Nanobody mutations against a gamma-glutamylcyclotransferase family protein

The target is a gamma-glutamylcyclotransferase family protein from Desulfobulbus, possibly a single domain of it.

Target sequence: MNQFLFVYGTLKQGFPNHSLMKGAYCIGAGHTARKFAMYKHVVPYVIKGQAVTHIHGEVYSIHPSMLETLDLFEGNPVWNCRELVDVVLDADASQVSAWMYFSDTAVGDLVESGVYTRD

Starting nanobody binder, numbered sequentially along the chain: QVQLQESGGGLVQPGGSLRLSCAASGSILIPRLMGWYRQDPGKGRELVALINDRGKTKYAGSVKGRFTISRDNAKNTVYLEMSSLKPEDTAVYYCNAWIMVSGEYFGEFWGQGTQVTVSS

Predicted complex (target, then binder):
Amino acid sequence: MNQFLFVYGTLKQGFPNHSLMKGAYCIGAGHTARKFAMYKHVVPYVIKGQAVTHIHGEVYSIHPSMLETLDLFEGNPVWNCRELVDVVLDADASQVSAWMYFSDTAVGDLVESGVYTRD
Amino acid sequence: QVQLQESGGGLVQPGGSLRLSCAASGSILIPRLMGWYRQDPGKGRELVALINDRGKTKYAGSVKGRFTISRDNAKNTVYLEMSSLKPEDTAVYYCNAWIMVSGEYFGEFWGQGTQVTVSS
């Protein structure tokens, strides 16, 4: 049974690590229903405990085995923990429950827009 | 320049064992993720096993219980111990690694592949 994953960083289409998403199906762009804080040094870090802005990204339908692979890459639960969050899809404003990776440590500058872009 | 070099492939009878090795050279950083994929001629590449820099592993269902992945971070080397080999394990086995190349960006690297043939 497929699950949803919300990605906001280097896993997004057109970003360096997107090949890890091979085999996943993109549902569309969206943003988190709750506010969080995104920080960026080179890559983004999203912190749960600060409500700054909605985080923008992409929702994918993924096989559970792919989620296990991404957990290895993201270092879950030691470096990043994942939690289910509500995501509002841009196309039709529908909501889906999707996994999202969070860091408890942030480096770099606050991204006030909640949108990670390549430099 | 990062290079991955596989070794240990060959011809083996059903039920036999092989050990594949893959060494990463050209990087001072240990790979975040290393592993093995395999490919039959004319088919897509499939995951066999992965191991991260903390030793956590993932296996394809078809090899679980028969294959063991391990790594030696001092040598930037990943190993695949294959036992109870079956004809359907016949494939070219490719080493894969994700290594930080600039800032916190990761590059994906592949070896050239090593043939494993399971045939009587």

Every structure and binding outcome here comes from prediction, and none has been measured.

Round 1. Problem: Is K56I+E108Q predicted to strengthen, weaken or preserve the starting design's binding? Solution: Weaken it. In the starting binder, K56 in CDR2 rests against target L72, and E108 in CDR3 hydrogen-bonds to target S19. Both charges disappear, and the variant cannot be placed reliably, so the cause is unclear. The starting design remains the current lead.

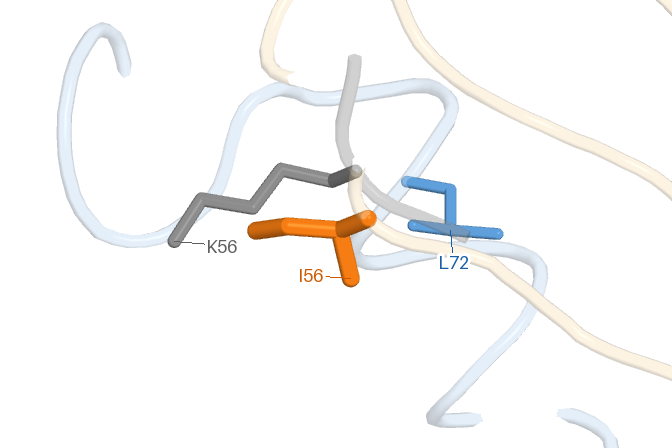
K56I beside target L72, with the old side chain in gray, the new one in orange and target residues in blue. In every panel, a dashed line is a polar contact in that particular model; only those that persist from model to model count as bonds in the text.

Round 2. Problem: Does G103A+Y105T+F106Y, all in CDR3, damage the modelled interface? Solution: No, binding likely holds about level. Binder position 103 still grazes target V42, 105 still meets target P16, and 106 still lies against target F73. The backbones of binder E104 and Y106 gain hydrogen bonds to target N17, and binder W98 reaches target S19. However, W98 loses target F73 and binder R32 loses target W79. Gains and losses may cancel, and nothing is kept.

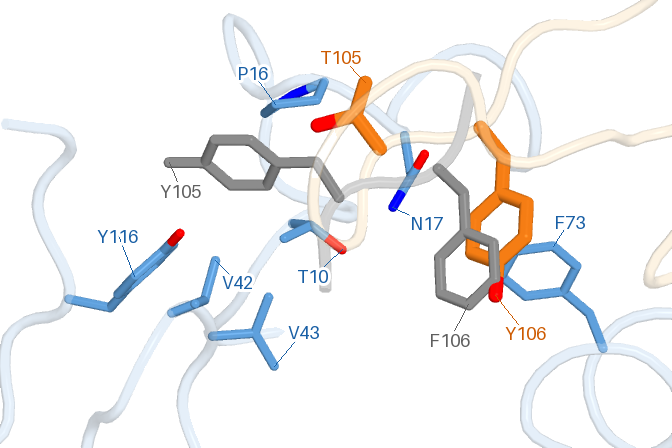
Y105T+F106Y among target residues including P16, N17 and F73.

Round 3. Problem: What is the predicted binding consequence of E104D+Y105T+F106Y? Solution: Improvement, and a large one. Binder E104 touches target V43 and hydrogen-bonds to target Y45. The shorter D104 instead forms a salt bridge with target R118 and a backbone hydrogen bond to target N17. Binder T105 and Y106 behave as in round 2. That comparison suggests the new charge pair matters, although round 2 also carries G103A. All three mutations enter the current lead.

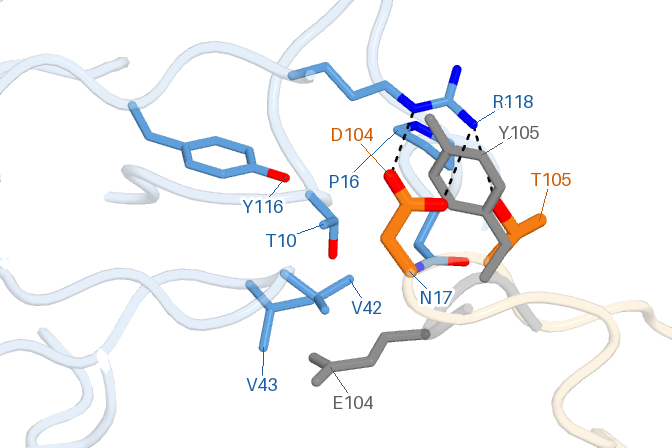
E104D+Y105T near target P16, N17 and R118, with the old binder laid onto the new pose.

Round 4. Problem: How would a binder carrying N52G+D53G+Y106I fare against the current lead? Solution: Likely far worse. In CDR2, binder N52 touches target L72 and hydrogen-bonds to its backbone, while binder D53 has no stable partner. Glycines remove those side chains and may loosen the loop, and isoleucine removes the ring facing target F73. No dependable pose emerges to separate these effects.

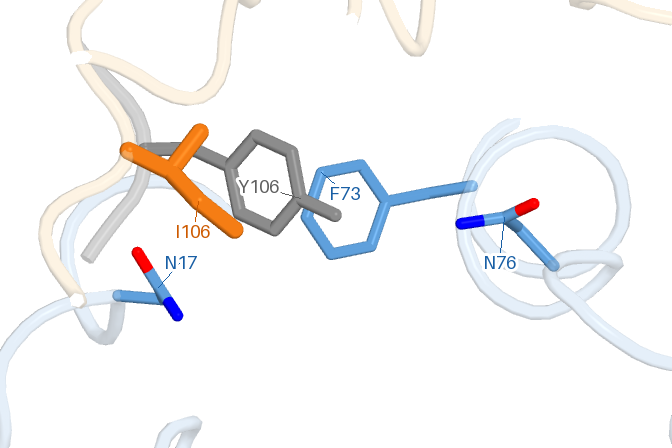
Y106I near target N17, F73 and N76, with the variant laid onto the earlier design's pose.

Round 5. Problem: What is your best estimate of the effect of L33D+D53Y on binding? Solution: Much weaker binding, by this estimate. Binder L33 in CDR1 makes a hydrophobic contact with target L72, where a charged aspartate would plausibly be costly. Tyrosine also adds bulk at binder position 53, which has no lasting contact. The variant's placement is uncertain, so either could contribute.

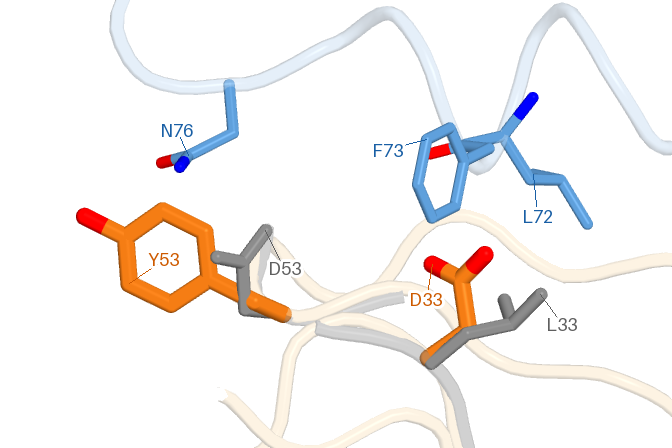
L33D+D53Y near target L72, F73 and N76, with the variant laid onto the earlier design's pose.

Round 6. Problem: Would you expect T57D+Y106R to damage the interface? Solution: Yes, binding likely suffers badly. Binder T57 in CDR2 only brushes target L72, whereas binder Y106 leans on target F73. Both mutations bring charge toward nonpolar side chains, a possible reason for the drop, though the model offers no trustworthy pose to confirm it.

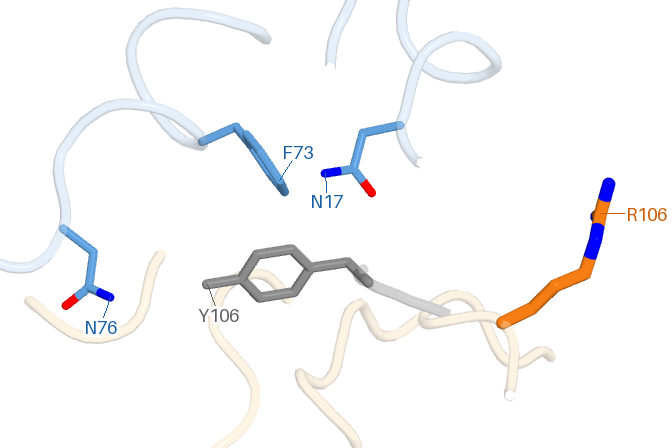
Y106R near target N17, F73 and N76, with the variant laid onto the earlier design's pose.

Round 7. Problem: Which word describes the computed binding consequence of D104Y+Y106Q? Solution: Decline, a steep one. Tyrosine cannot reproduce the salt bridge from binder D104 to target R118, and glutamine replaces the binder's ring against target F73 with a flexible polar chain. Either loss could matter, and the complex is too uncertain to show new contacts.

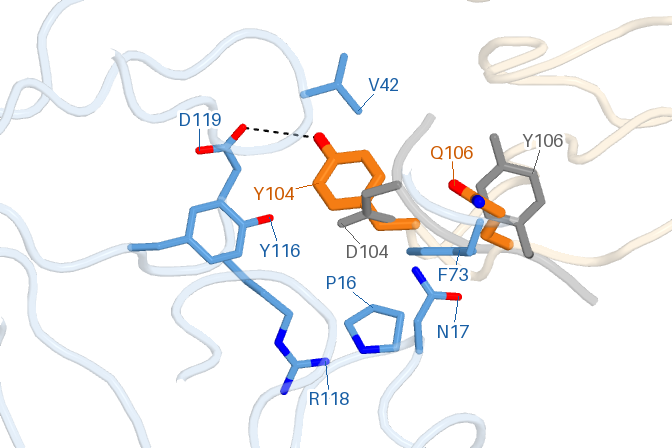
D104Y+Y106Q among target residues including N17, F73 and R118.

Round 8. Problem: Were the binder to carry R32K+L33D, how would it compare with the current lead? Solution: Likely much worse, with no settled pose. Binder R32 in CDR1 lies along target F73 and hydrogen-bonds to its backbone. Lysine keeps the charge but lacks the flat guanidinium group. Since L33D again puts an acid where the binder meets target L72, this round cannot establish whether lysine alone is tolerated.

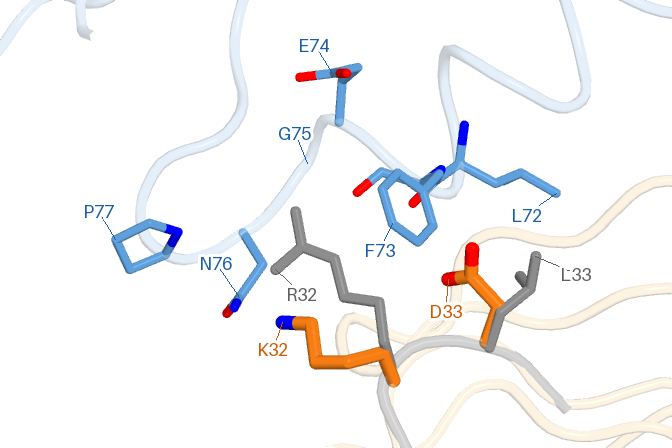
R32K+L33D beside target L72 through P77, with the variant laid onto the earlier design's pose.

Round 9. Problem: Does R32H+K56H+W98V strengthen, weaken or preserve modelled binding? Solution: It weakens it greatly, by this estimate. The binder adopts a different pose. Its H32 retains the arginine's contacts with target F73, but position 56 moves from target L72 to touch target W79 and hydrogen-bond to target Y45. In CDR3, binder V98 meets target L72, whereas W98 meets target L20. Losing the large tryptophan may unseat the binder, but it is not tested alone.

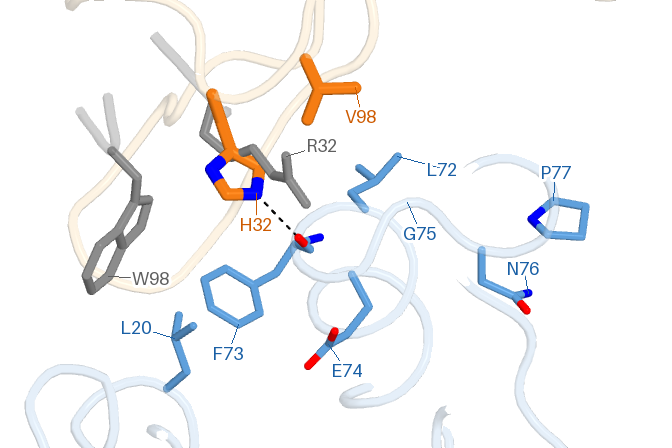
R32H+W98V near target residues including L20, L72 and F73.

Round 10. Problem: Is L33N+G103S+Y106W predicted to harm the interface? Solution: Yes, binding likely suffers severely. Asparagine makes the binder's contact with target L72 polar, serine adds a side chain where binder G103 skims target V42 and V43, and tryptophan enlarges the ring beside target F73. Without a reliable pose, poor hydrophobic matching and crowding both remain possible.

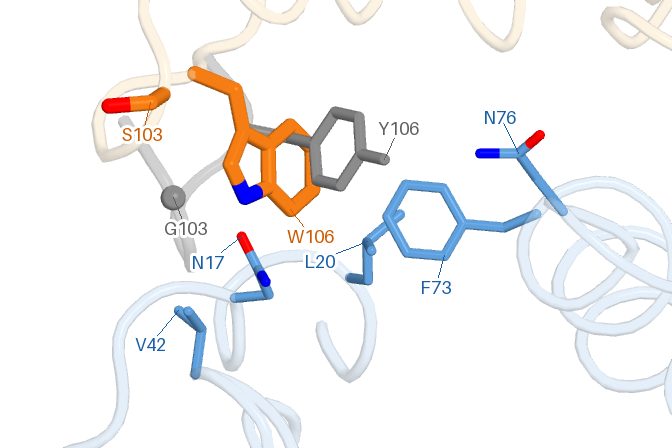
Y106W+G103S near target N17, V42 and F73, with the variant laid onto the earlier design's pose.

Round 11. Problem: What binding consequence is expected from K58L+Y106F? Solution: Improvement. Binder K58, in the CDR2 region, touches target E68 and hydrogen-bonds to target T69 and the backbone of target S65. Leucine gives up those bonds but contacts both E68 and L72 on the target helix. Binder F106 keeps the tyrosine's contacts with target N17 and F73, so the hydroxyl appears dispensable. Better hydrophobic cover of target L72 may explain the gain, though neither mutation is isolated. Both join the current lead.

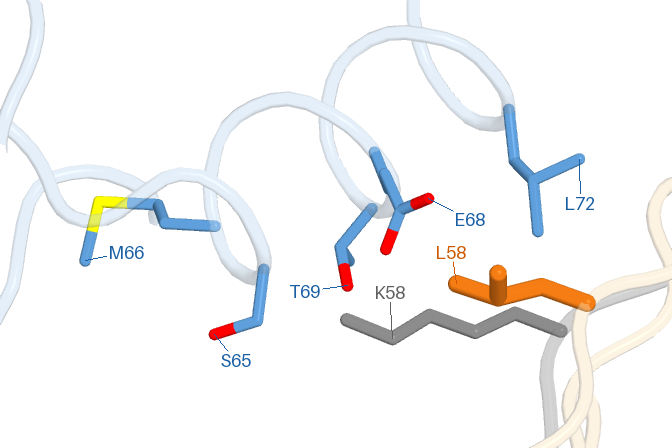
K58L beside target S65, E68, T69 and L72.

Round 12. Problem: How would R54S+F106Y fare relative to the current lead? Solution: Likely far worse. Binder R54 in CDR2 lightly touches target V78 and W79, and the short serine holds no steady contact. Binder Y106 retains the phenylalanine's contacts with target N17 and F73. These modest differences do not explain so large a drop.

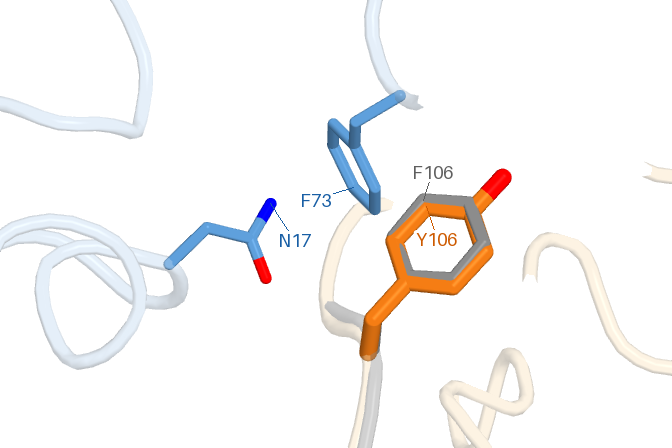
F106Y beside target N17 and F73.

Round 13. Problem: By your estimate, does L58K+D104Q strengthen, weaken or preserve binding? Solution: It is predicted to weaken it sharply. Restoring lysine removes the binder's leucine from target E68 and L72, while neutral glutamine cannot form a salt bridge with target R118. No convincing pose results. Earlier leads accommodate K58, which casts more suspicion on D104Q.

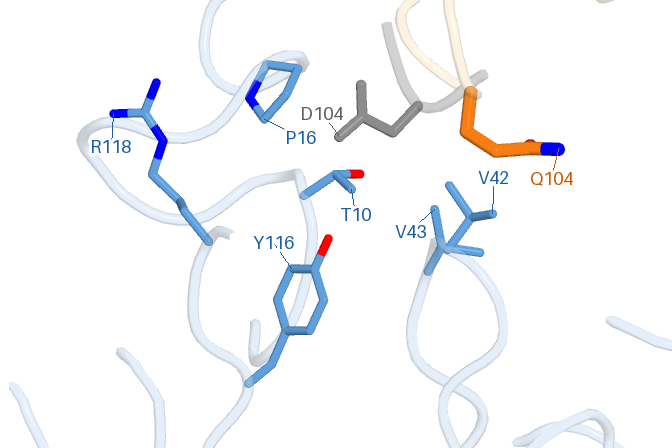
D104Q among target residues including V42, V43 and R118.

Round 14. Problem: Can you tell whether R54K+T105I+F106I damages the computed interface? Solution: Yes, binding likely suffers heavily. Lysine alters the binder's slight contact with target V78 and W79, while isoleucines replace the threonine at target P16 and the ring at target F73. As with I106 in round 4, the pose is unresolved. Hydrophobicity alone may be insufficient there, but other mutations accompany it both times.

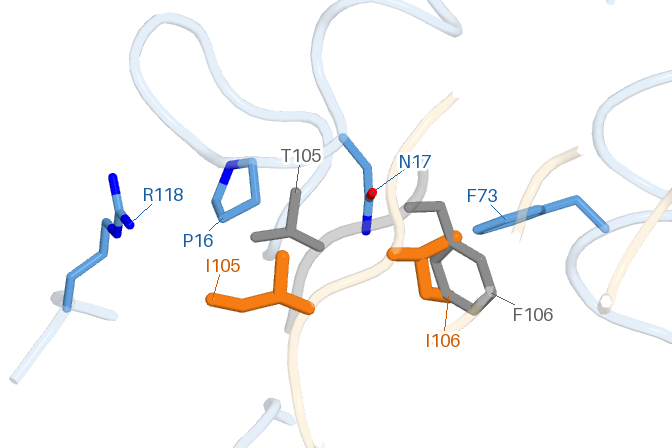
F106I+T105I near target P16, N17, F73 and R118.

Round 15. Problem: What verdict sums up the predicted effect of L50N+G103K+D104I on binding? Solution: Decline, and a large one. Binder L50 in CDR2 sits against target T69 and L72, and asparagine makes that contact polar. Binder K103 adds bulk and positive charge near target V42 and V43, just as I104 removes the acid paired with target R118. All are plausible costs, and the model cannot place the variant with confidence.

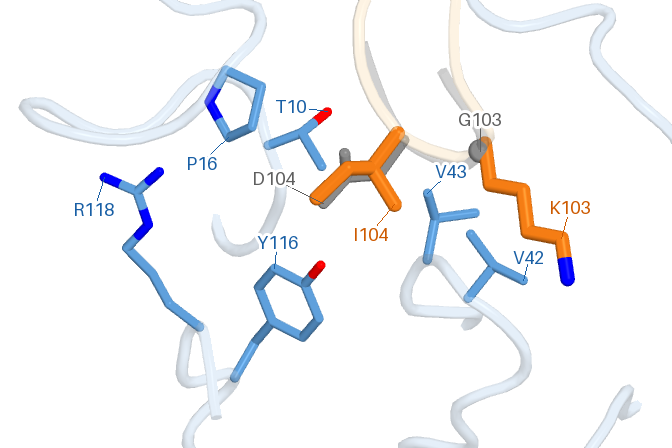
D104I+G103K among target residues including V42, V43 and R118.

Round 16. Problem: Were the binder to carry K56W+D104T, where would it stand against the current lead? Solution: Likely far behind. Binder K56 only grazes target L72 and P77, whereas tryptophan spreads across the target loop from G75 to V78. Binder T104 keeps the backbone hydrogen bond to target N17 and touches target V42 and V43, but loses the salt bridge to target R118. The added surface apparently fails to make up for that charge pair, though W56 could carry its own cost.

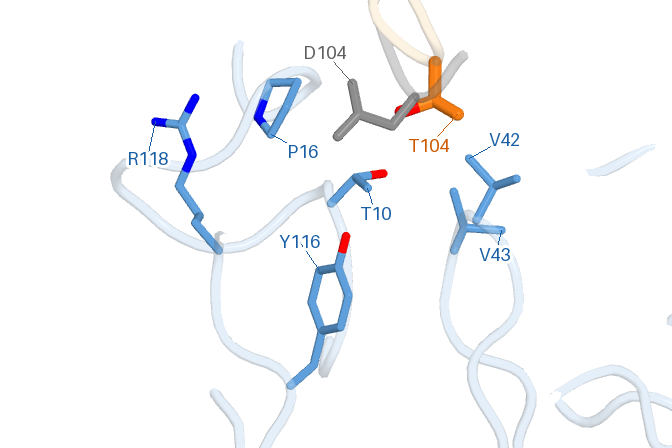
D104T among target residues including V42, V43 and R118.

Round 17. Problem: Is T57I+T105Y expected to strengthen, weaken or preserve binding? Solution: Weaken it, by this estimate. Binder position 57 still just reaches target L72, and 105 still rests on target P16. Binder L33 and W98 even gain contact with target F73. The contacts do not account for the decline, and the current lead keeps both threonines.

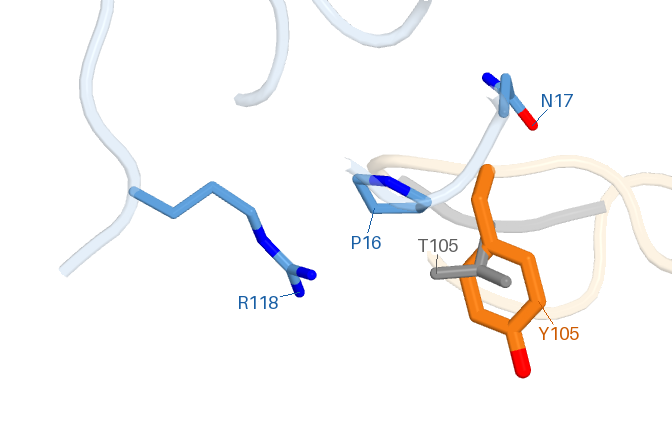
T105Y near target P16, N17 and R118.

Round 18. Problem: Does I30T+R54Y damage the predicted interface? Solution: No, it likely benefits binding. Binder position 30 in CDR1 has no persistent target contact with either side chain. Binder R54 only skirts target V78 and W79, whereas Y54 lies across target G75, N76 and P77 and hydrogen-bonds to the backbone of N76. A ring with a hydroxyl seems well suited to this loop, although an indirect contribution from T30 remains possible. Both mutations are kept.

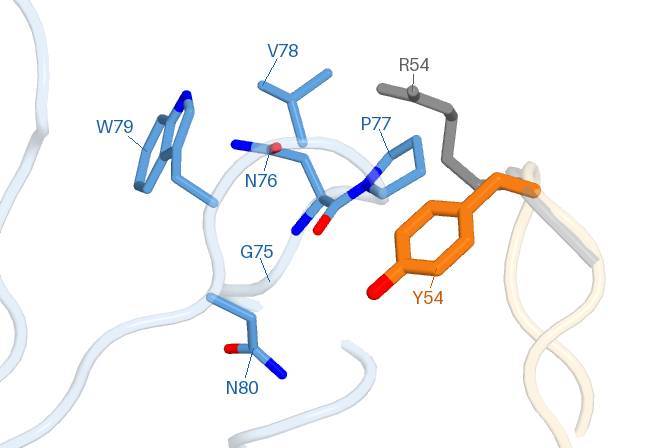
R54Y beside the target loop from G75 to N80.

The round 18 design is the best overall, with a confidently modelled interface and predicted binding far better than the start. It carries I30T+R54Y+K58L+E104D+Y105T, with position 106 back at its original phenylalanine.

Final sequence: QVQLQESGGGLVQPGGSLRLSCAASGSILTPRLMGWYRQDPGKGRELVALINDYGKTLYAGSVKGRFTISRDNAKNTVYLEMSSLKPEDTAVYYCNAWIMVSGDTFGEFWGQGTQVTVSS

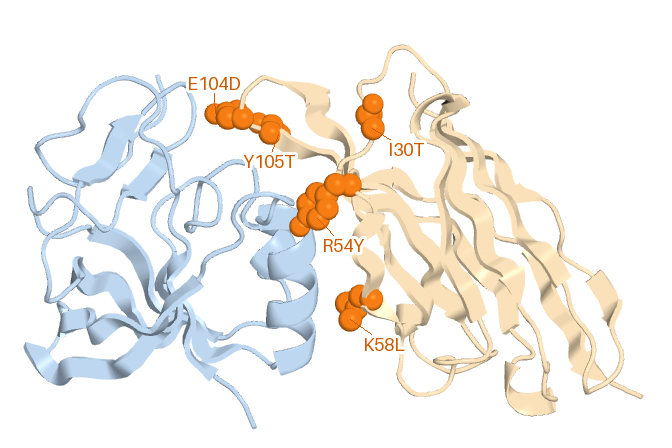
The whole final complex, with the target in pale blue, the binder in pale orange and side chains that differ from the start as orange spheres.

The predictions favor a binder that covers the target's helical L72 and F73 and holds the neighboring loops with well-placed polar contacts. Binder L33 and L58 supply nonpolar surface against target L72, while binder N52 and R32 hydrogen-bond to the backbones of target L72 and F73, respectively. Binder position 106 favors an aromatic ring against target F73, with phenylalanine in the best design, and the bulky binder W98 covers target L20. On the loops, the models favor a short acid at binder 104 for target R118, threonine at 105 against target P16, and tyrosine at 54 across target G75 to P77. The backbones of binder 104 and 106 hydrogen-bond to target N17.

The predictions disfavor variants that neutralize binder D104, remove the ring at 106, put polar side chains at 33 or 50, or strip down N52 or W98. Extra contact alone is no assurance of better predicted binding. Because every round combines mutations, these preferences at individual positions remain inferences.